Editing a minibinder against arginyl-tRNA synthetase

The target is arginyl-tRNA synthetase from Bacillota, possibly a single domain of it: MDTKRTIAERIQTIVPELDQEQIVNLLEIPKNSDMGDLAFPAFSLARILRKAPQMIAADIAEKLDKTGFEKIEAVGPYINFFLDKKASLLMF

The starting design is a 78-residue minibinder: SERKKYIEEARKLAKEKEAEFVYETLKKLIEAFAEEEKEEREEIAELYIKSAKNIAGKYKQPELFELAKKALEAAVKE

Computed backbone of the complex, before any changes:
């Protein structure tokens, strides 16, 4: 299963103003692995949602279905995704 | 530009404080703000300033917030 597409589908359910391709293109790989395996920046959503970016990140991170992830955390304007280590081990 | 001067000043301060993660996040926030249309910047500036305050405050970097605020305010005028 494509992790980026899973994230995009779940974020779109919460923020239907974005299409899934926009979300996939916004996903980043953090330079610091302590910040997760993937990160979503909420910066540009401030104009669309009329909220501060860090509030958007917190709201989405709270609402997201976390199935399949070790954890999902908001850090400032970022939503950080940590992949389930059991899933990585099973794929070995 | 005045915005870029504050960003560079923030980079130097963050290196001294070993807070480069905070600087990188603030830089991306400022750059995203600067890409908005000028008319929109005045409308949404406070949202970005609040985000910069939250980021810097979470990591106890009030001096980085002050520089980021100045960069955002400069970008409103650009």
């Amino acid at each position: 299963m494509d992790t980026k597409r899973t994230i995009a589908e779940r974020i779109q359910t919460i923020v239907p103003e974005l299409d899934q391709e926009q979300i996939v293109n916004l996903l980043e790989i953090p330079k610091n692995s302590d910040m997760g395996d993937l990160a979503f920046p909420a910066f540009s959503l401030a104009r669309i949602l009329r909220k501060a970016p860090q509030m958007i990140a917190a709201d989405i991170a709270e609402k997201l279905d976390k199935t399949g992830f070790e954890k999902i955390e908001a850090v400032g304007p970022y939503i950080n995704f940590f992949l389930d280590k059991k899933a990585s081990l099973l794929m070995f | 530009s005045e915005r870029k001067k504050y960003i560079e000043e923030a980079r130097k301060l963050a290196k001294e404080k070993e807070a480069e993660f905070v600087y990188e996040t603030l830089k991306k926030l400022i750059e995203a703000f600067a890409e908005e249309e000028k008319e929109e910047r005045e409308e949404i500036a406070e949202l970005y300033i609040k985000s910069a305050k939250n980021i810097a405050g979470k990591y106890k970097q009030p001096e980085l917030f002050e520089l980021a605020k100045k960069a955002l305010e400069a970008a409103v005028k650009e």

The site includes a helical patch of the target around Phe43 and Arg47, a loop from Arg50 to Ala52, and the next helix's Pro53 and Gln54. Nearby lie Glu28, Met35 and the stretch from Val75 to Tyr78. The binder meets this surface with its second and third helices and the loop between them.

Every structure and outcome here is computed, and none rests on a binding measurement. Each design is compared with the reference, the best design so far. Edits always refer to the binder.

What does L29H/E40K/E43L/N54D do to the starting design?

Prediction: It comes out behind, with no reliable placement on the target. In the reference, binder Leu29 touches target Phe43, Glu40 lies against target Arg47, Glu43 pairs with target Arg50, and Asn54 meets target Gln54. Removing two acids beside arginines may hurt, though the edits cannot be separated.

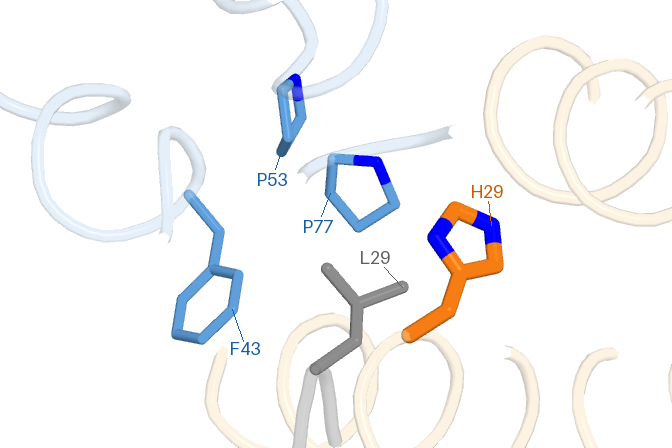
L29H near target Phe43, Pro53 and Pro77, with the old side chain gray, the new one orange and the target's residues blue. These views use one predicted model apiece and draw its polar contacts as dashes; the text counts only contacts that most of the models share.

How does L29F/E40D/L47A/S51Q fare?

Prediction: Predicted affinity decreases, and the binding mode becomes uncertain. Binder Leu47 normally rests on the target's Arg50–Ala52 loop, while Ser51 sits against target Pro53 and hydrogen bonds to Gln54. Shrinking the first and enlarging the second could spoil that fit, as could the accompanying edits.

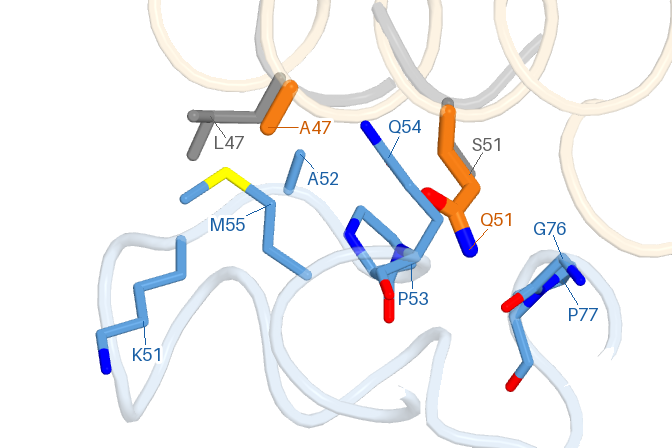
L47A and S51Q, laid onto the earlier design's pose, near target Lys51, Ala52, Pro53 and Gln54.

What about two aromatics in the third helix, L47W/N54Y?

Prediction: This is expected to be a weaker binder, and it finds no dependable pose. The rings replace smaller side chains facing the target's Arg50–Ala52 loop and Gln54, so either may be too bulky.

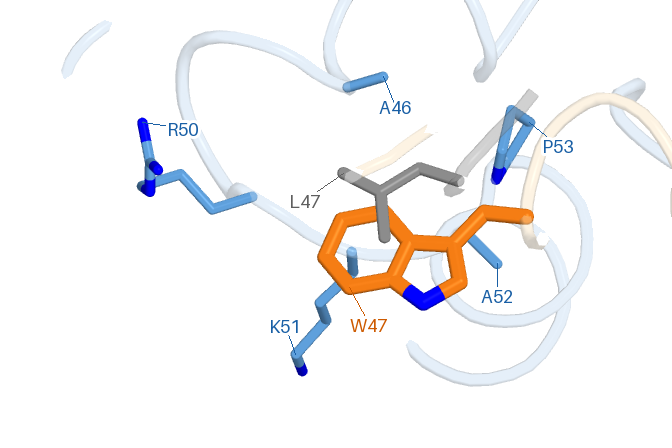
L47W beside target Ala46, Arg50, Lys51, Ala52 and Pro53.

What happens with E43L alone?

Prediction: The edit is predicted to be harmful, leaving the pose in doubt. Leucine cannot form the salt bridge that binder Glu43 makes with target Arg50, which suggests that this charge pair helps position the third helix.

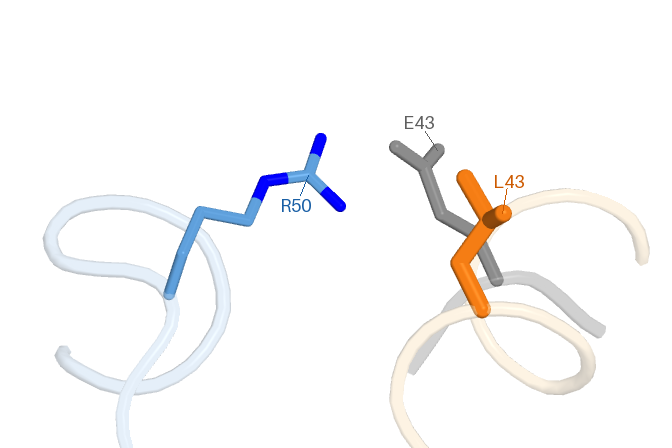
E43L opposite target Arg50.

How does K28R, in the second helix, compare?

Prediction: The modelled interface improves greatly, and this becomes the reference. Like the lysine, binder Arg28 forms a salt bridge with target Glu28 and lies against target Phe43. Its broad, flat guanidinium group may serve the acid and the ring better together. Contacts also appear elsewhere: binder Phe21 reaches target Tyr78, Thr25 reaches target Phe43, and Glu36 settles against target Arg47.

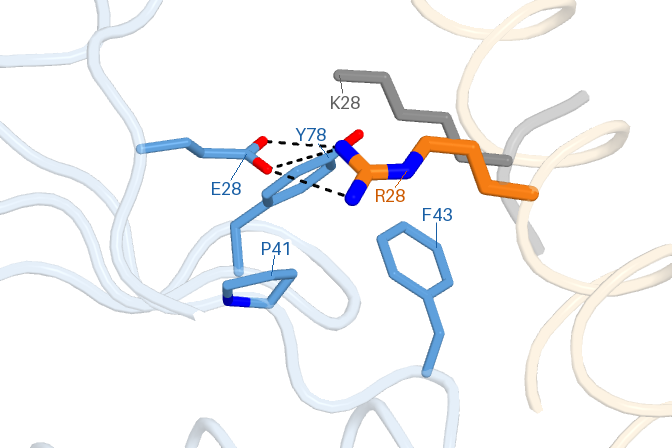
K28R among target Glu28, Pro41, Phe43 and Tyr78.

What is the effect of E36A/E40Y/E43Q/L47Y?

Prediction: It comes out far behind, without a trustworthy pose. In the reference, binder Glu36 pairs with target Arg47, and Glu40 and Glu43 with target Arg50. Neutralizing them leaves that basic patch without its partners, a plausible cause, although a tyrosine in place of binder Leu47 may also crowd the target's loop.

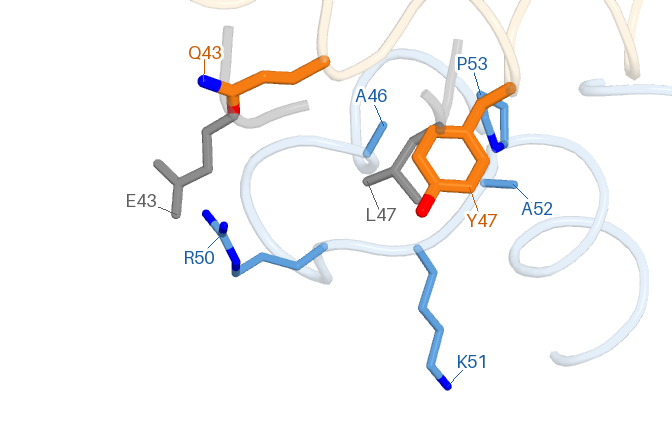
L47Y and E43Q near target Ala46, Arg50, Lys51, Ala52 and Pro53.

And R28M/E36R/L47F/K50S?

Prediction: Predicted affinity decreases sharply, and no clear binding mode emerges. Methionine cannot keep the bridge to target Glu28, and binder Arg36 brings positive charge where an acid paired with target Arg47. The other edits alter side chains touching target Ala52, so the blame cannot be assigned.

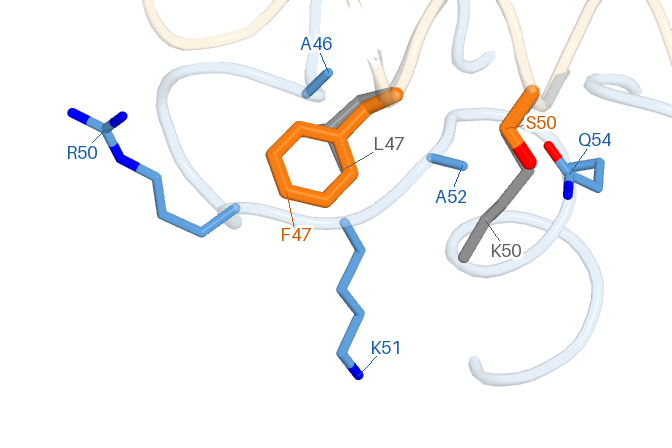
L47F and K50S, laid onto the earlier design's pose, near target Ala46, Arg50, Lys51, Ala52 and Gln54.

What does E37P do in the binder's loop?

Prediction: The modelled interface deteriorates. Binder Glu37 has no lasting contact with the target, and the proline only grazes target Arg47. Binder Leu29 gains a contact with target Pro77, while Tyr48 loses one with target Pro53. These small shifts do not clearly explain the result.

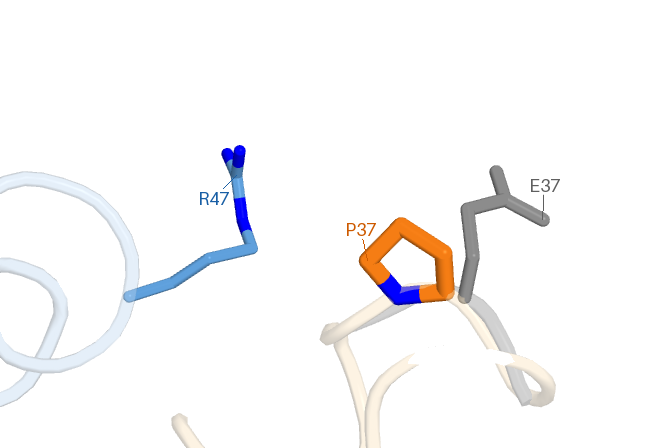
E37P near target Arg47.

How does E40M/I44K/L47E/N54D, all in the third helix, turn out?

Prediction: A much weaker binder is expected, and its pose shifts. Binder Met40 and Lys44 lose hold of target Arg47, Asp54 leaves target Gln54, and Glu47 meets target Met55 instead of the loop. Binder Phe21 also moves off target Val75 and Tyr78. Replacing two hydrophobic residues with charged ones may help dislodge the helix.

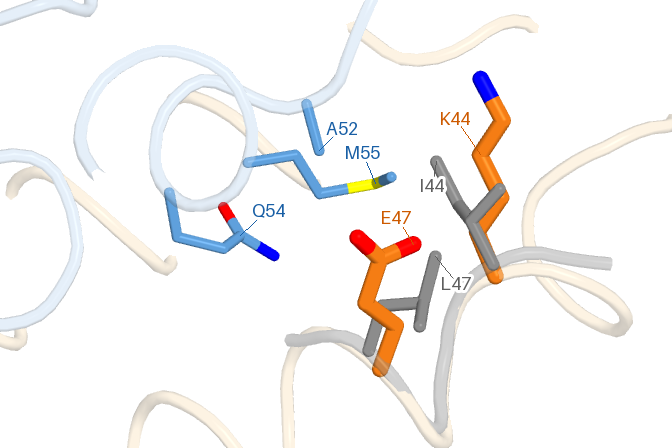
L47E and I44K, with the old binder laid onto the new pose, near target Ala52, Gln54 and Met55.

What comes of F21I/L29A/E43K/I44Y?

Prediction: The set is predicted to be very harmful, and the binder cannot be placed with confidence. Binder Phe21 had covered target Met35, Val75 and Tyr78, and Leu29 had touched target Phe43 and Pro53. Smaller side chains probably cover less. Meanwhile, binder Lys43 brings like charge toward target Arg50, and Tyr44 adds bulk by target Arg47.

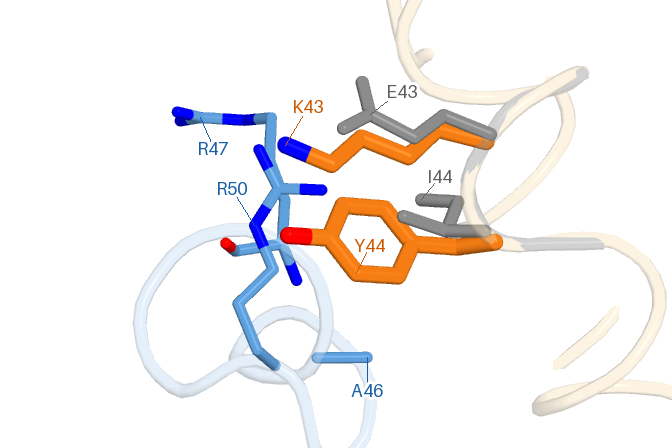
I44Y and E43K, laid onto the earlier design's pose, near target Ala46, Arg47 and Arg50.

Where does R28E/E40L/I44L/N54S land?

Prediction: It lands far behind, with an unresolved pose. An acid at binder position 28 would be expected to repel target Glu28, and Leu40 cannot keep the bridge to target Arg50. These look more disruptive than the other edits, but none is isolated.

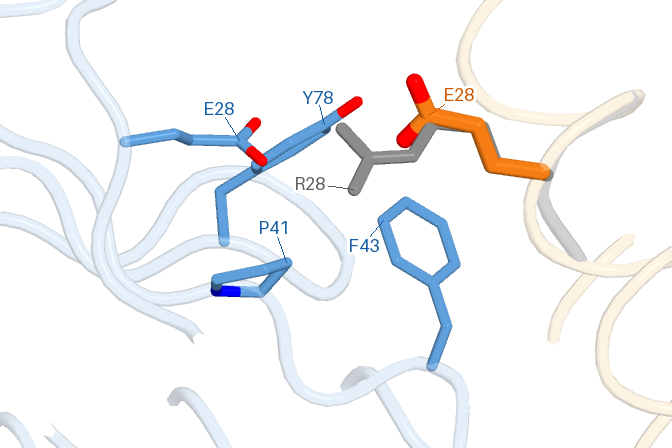
R28E, laid onto the earlier design's pose, among target Glu28, Pro41, Phe43 and Tyr78.

What does K27R/K50E change?

Prediction: Predicted affinity increases, and both edits pass into a new reference. Binder Glu50 keeps the lysine's contact with target Ala52 and adds a hydrogen bond to target Gln54. Neither residue at binder position 27 touches the target steadily. The new bond, or less positive charge near the target's basic loop, may account for the gain, though the edits are only tested together.

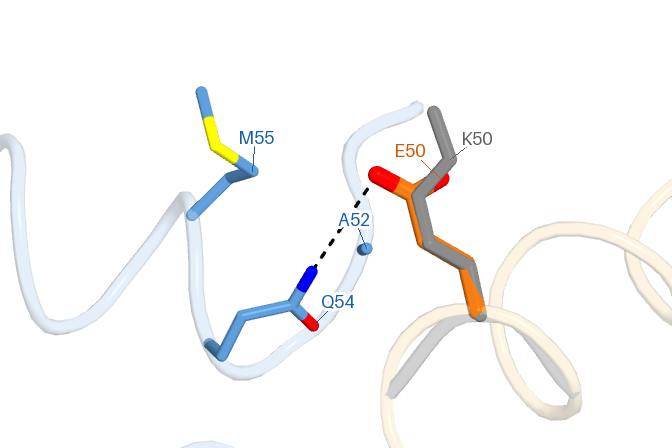
K50E beside target Ala52, Gln54 and Met55.

What is the result of L47A on its own?

Prediction: The modelled interface deteriorates badly, and the pose is no longer secure. Binder Leu47 spans target Ala46, Arg50, Lys51 and Ala52. A methyl group cannot reach across that surface, so the leucine's nonpolar bulk appears to be an anchor.

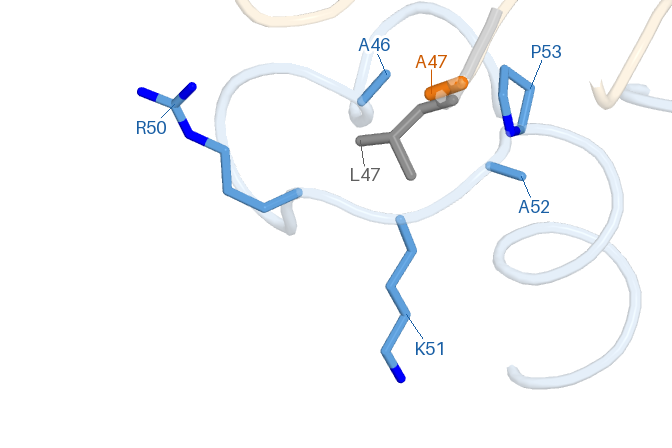
L47A against target Ala46, Arg50, Lys51, Ala52 and Pro53.

How about I44L/L47K/N54D/I55F?

Prediction: It comes out far behind, in a shifted pose. Binder Leu44 lets go of target Arg47, Lys47 trades the loop for a hydrogen bond with target Gln54, and Asp54 bonds to the backbone of target Gly76. Binder Phe55 takes over the Met35, Val75 and Tyr78 patch of the target, while Phe21 loses much of it. The new contacts apparently cannot make up for the old arrangement.

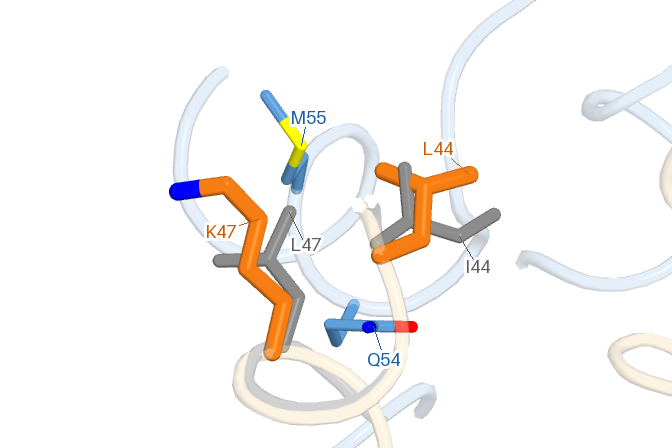
L47K and I44L, with the old binder laid onto the new pose, near target Gln54 and Met55.

What follows from A32Q/I44M/E50P/N54L?

Prediction: This is expected to be a far weaker binder, with no convincing pose. Glutamine may not fit where binder Ala32 meets target Phe43. Proline at binder position 50 gives up the side-chain hydrogen bond to target Gln54 and probably strains the helix. Other neighbors of target Arg47 and Gln54 change too, so the cause stays open.

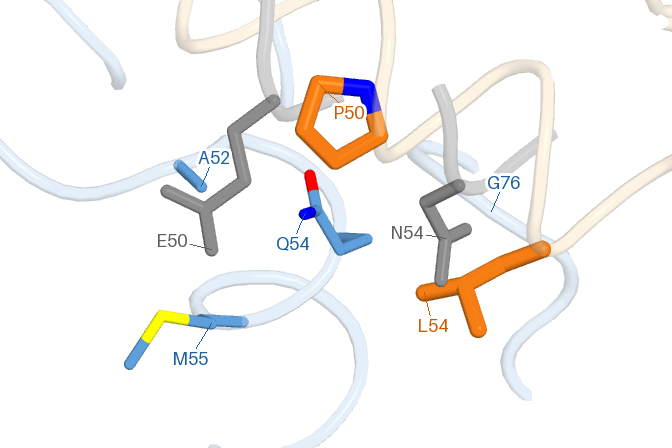
N54L and E50P near target Ala52, Gln54, Met55 and Gly76.

How does the pair E37P/I44L perform?

Prediction: Predicted affinity decreases steeply. Binder Leu44 lies against target Arg47 as the isoleucine does, and Pro37 just brushes it. The losses are elsewhere: binder Phe21 leaves target Tyr78, Thr25 leaves target Phe43, and Leu47 leaves target Ala46. It is unclear whether these explain so large a drop.

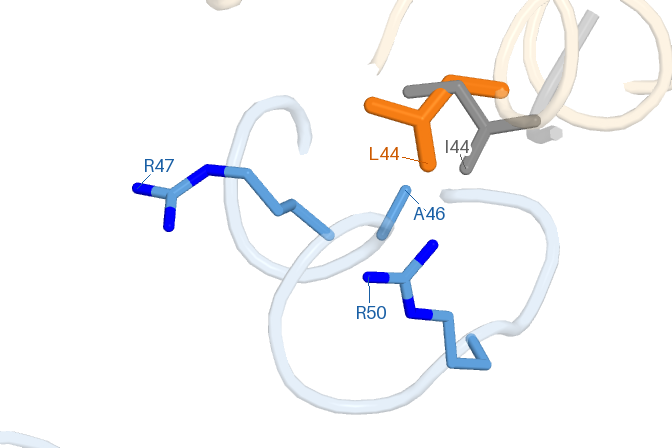
I44L near target Ala46, Arg47 and Arg50.

What does the shorter acid of E40D do?

Prediction: The edit is predicted to be harmless but no real gain, so the reference stays. Binder Asp40 still touches target Arg47 but loses the salt bridge to target Arg50. That bridge seems dispensable, perhaps because binder Glu43 also serves this arginine.

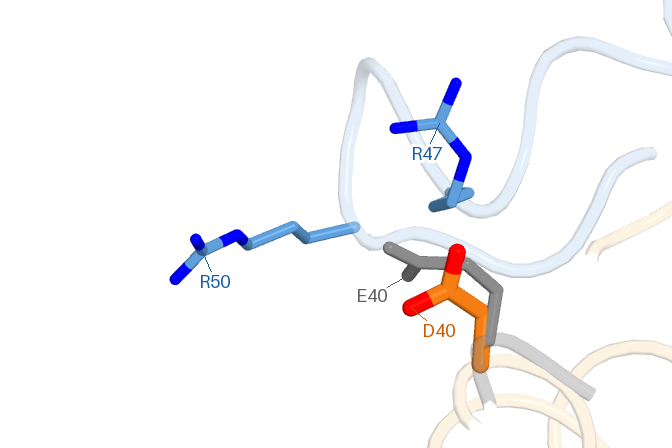
E40D beside target Arg47 and Arg50.

And S51A, in the third helix?

Prediction: It comes out far behind, and the pose becomes unreliable. Binder Ser51 nestles against target Pro53 and hydrogen bonds to both the backbone and side chain of target Gln54. Alanine is similarly small but lacks the hydroxyl, which points to that group as a key part of the fit.

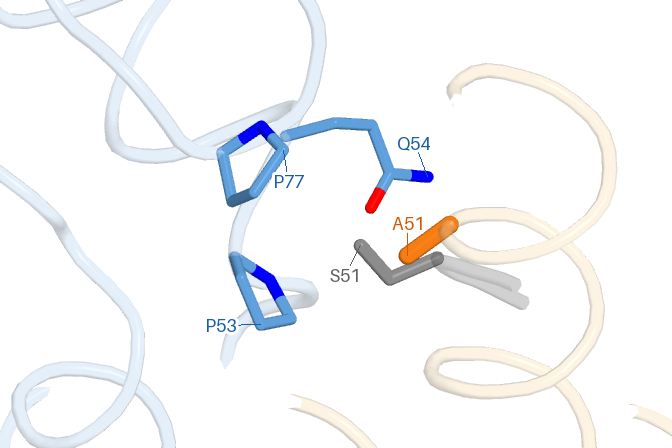
S51A near target Pro53, Gln54 and Pro77.

What does E24G/E37P/I44L/E50S give?

Prediction: The modelled interface improves, and this becomes the reference. Binder Ser50 keeps a hydrogen bond to target Gln54 but leaves Ala52, while position 24 has no steady target contact before or after. Binder Leu44 stays against target Arg47, and Pro37 skims it. Contacts from binder Phe21 to target Tyr78, Thr25 to target Phe43, and Leu29 to target Pro53 disappear, so the contacts do not explain the gain. E37P/I44L alone is predicted to be very harmful, which suggests that E24G, E50S or both change how that pair is accommodated.

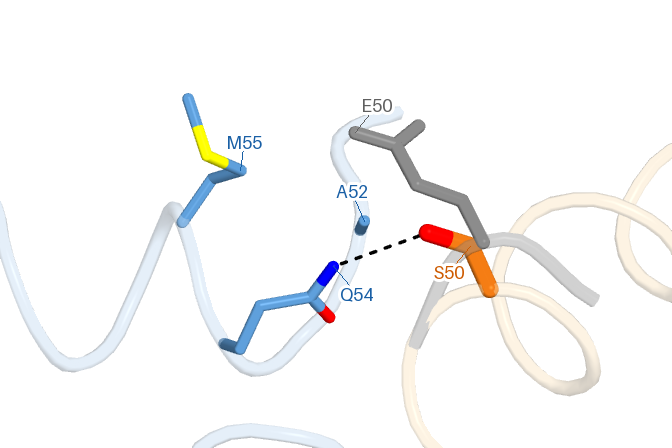
E50S beside target Ala52, Gln54 and Met55.

That design is the best overall. It carries E24G/K27R/K28R/E37P/I44L/K50S relative to the start and comes out far ahead of it in the prediction, with a confidently modelled interface.

Its sequence is: SERKKYIEEARKLAKEKEAEFVYGTLRRLIEAFAEEPKEEREELAELYISSAKNIAGKYKQPELFELAKKALEAAVKE

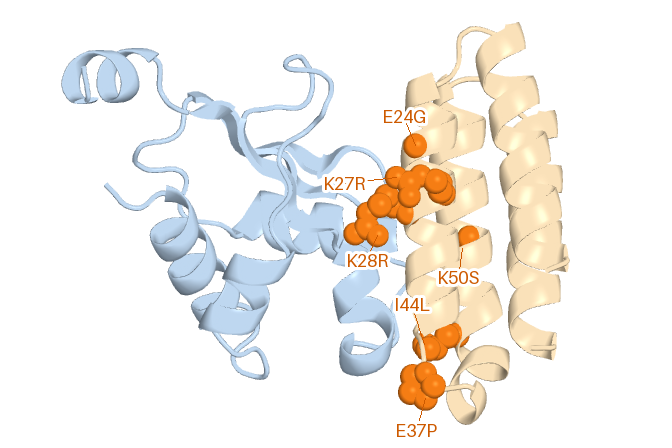
The whole final complex, with the target pale blue, the binder pale orange and side chains that differ from the start as orange spheres.

For this target, the predictions favor arginine at binder position 28, between target Glu28 and Phe43, leucine at 47 across the target's Arg50–Ala52 loop, and serine at 51 bonding to target Gln54. They also favor an acid at binder position 43, facing target Arg50. Each preference is backed by a single edit. Binder Glu36 and an acid at 40, either glutamate or aspartate, complete the match to the target's arginines.

Other support is seen in the model but never isolated. Binder Phe21 covers target Met35 and Val75, while Leu29, the small Ala32 and Tyr48 surround target Phe43. An aliphatic side chain at binder position 44 lies along target Arg47, and glutamate or serine at 50 offers target Gln54 another hydrogen bond.

The predictions argue against shrinking binder Leu47, removing the hydroxyl of Ser51 or making Glu43 nonpolar. Designs with aromatic or charged residues at binder position 47, or with reversed charges opposite the target's Glu28 and arginines, also come out behind, though always alongside other edits. Binder Pro37 and Leu44 appear in both favored and disfavored designs, so they are best judged together with the rest of the sequence.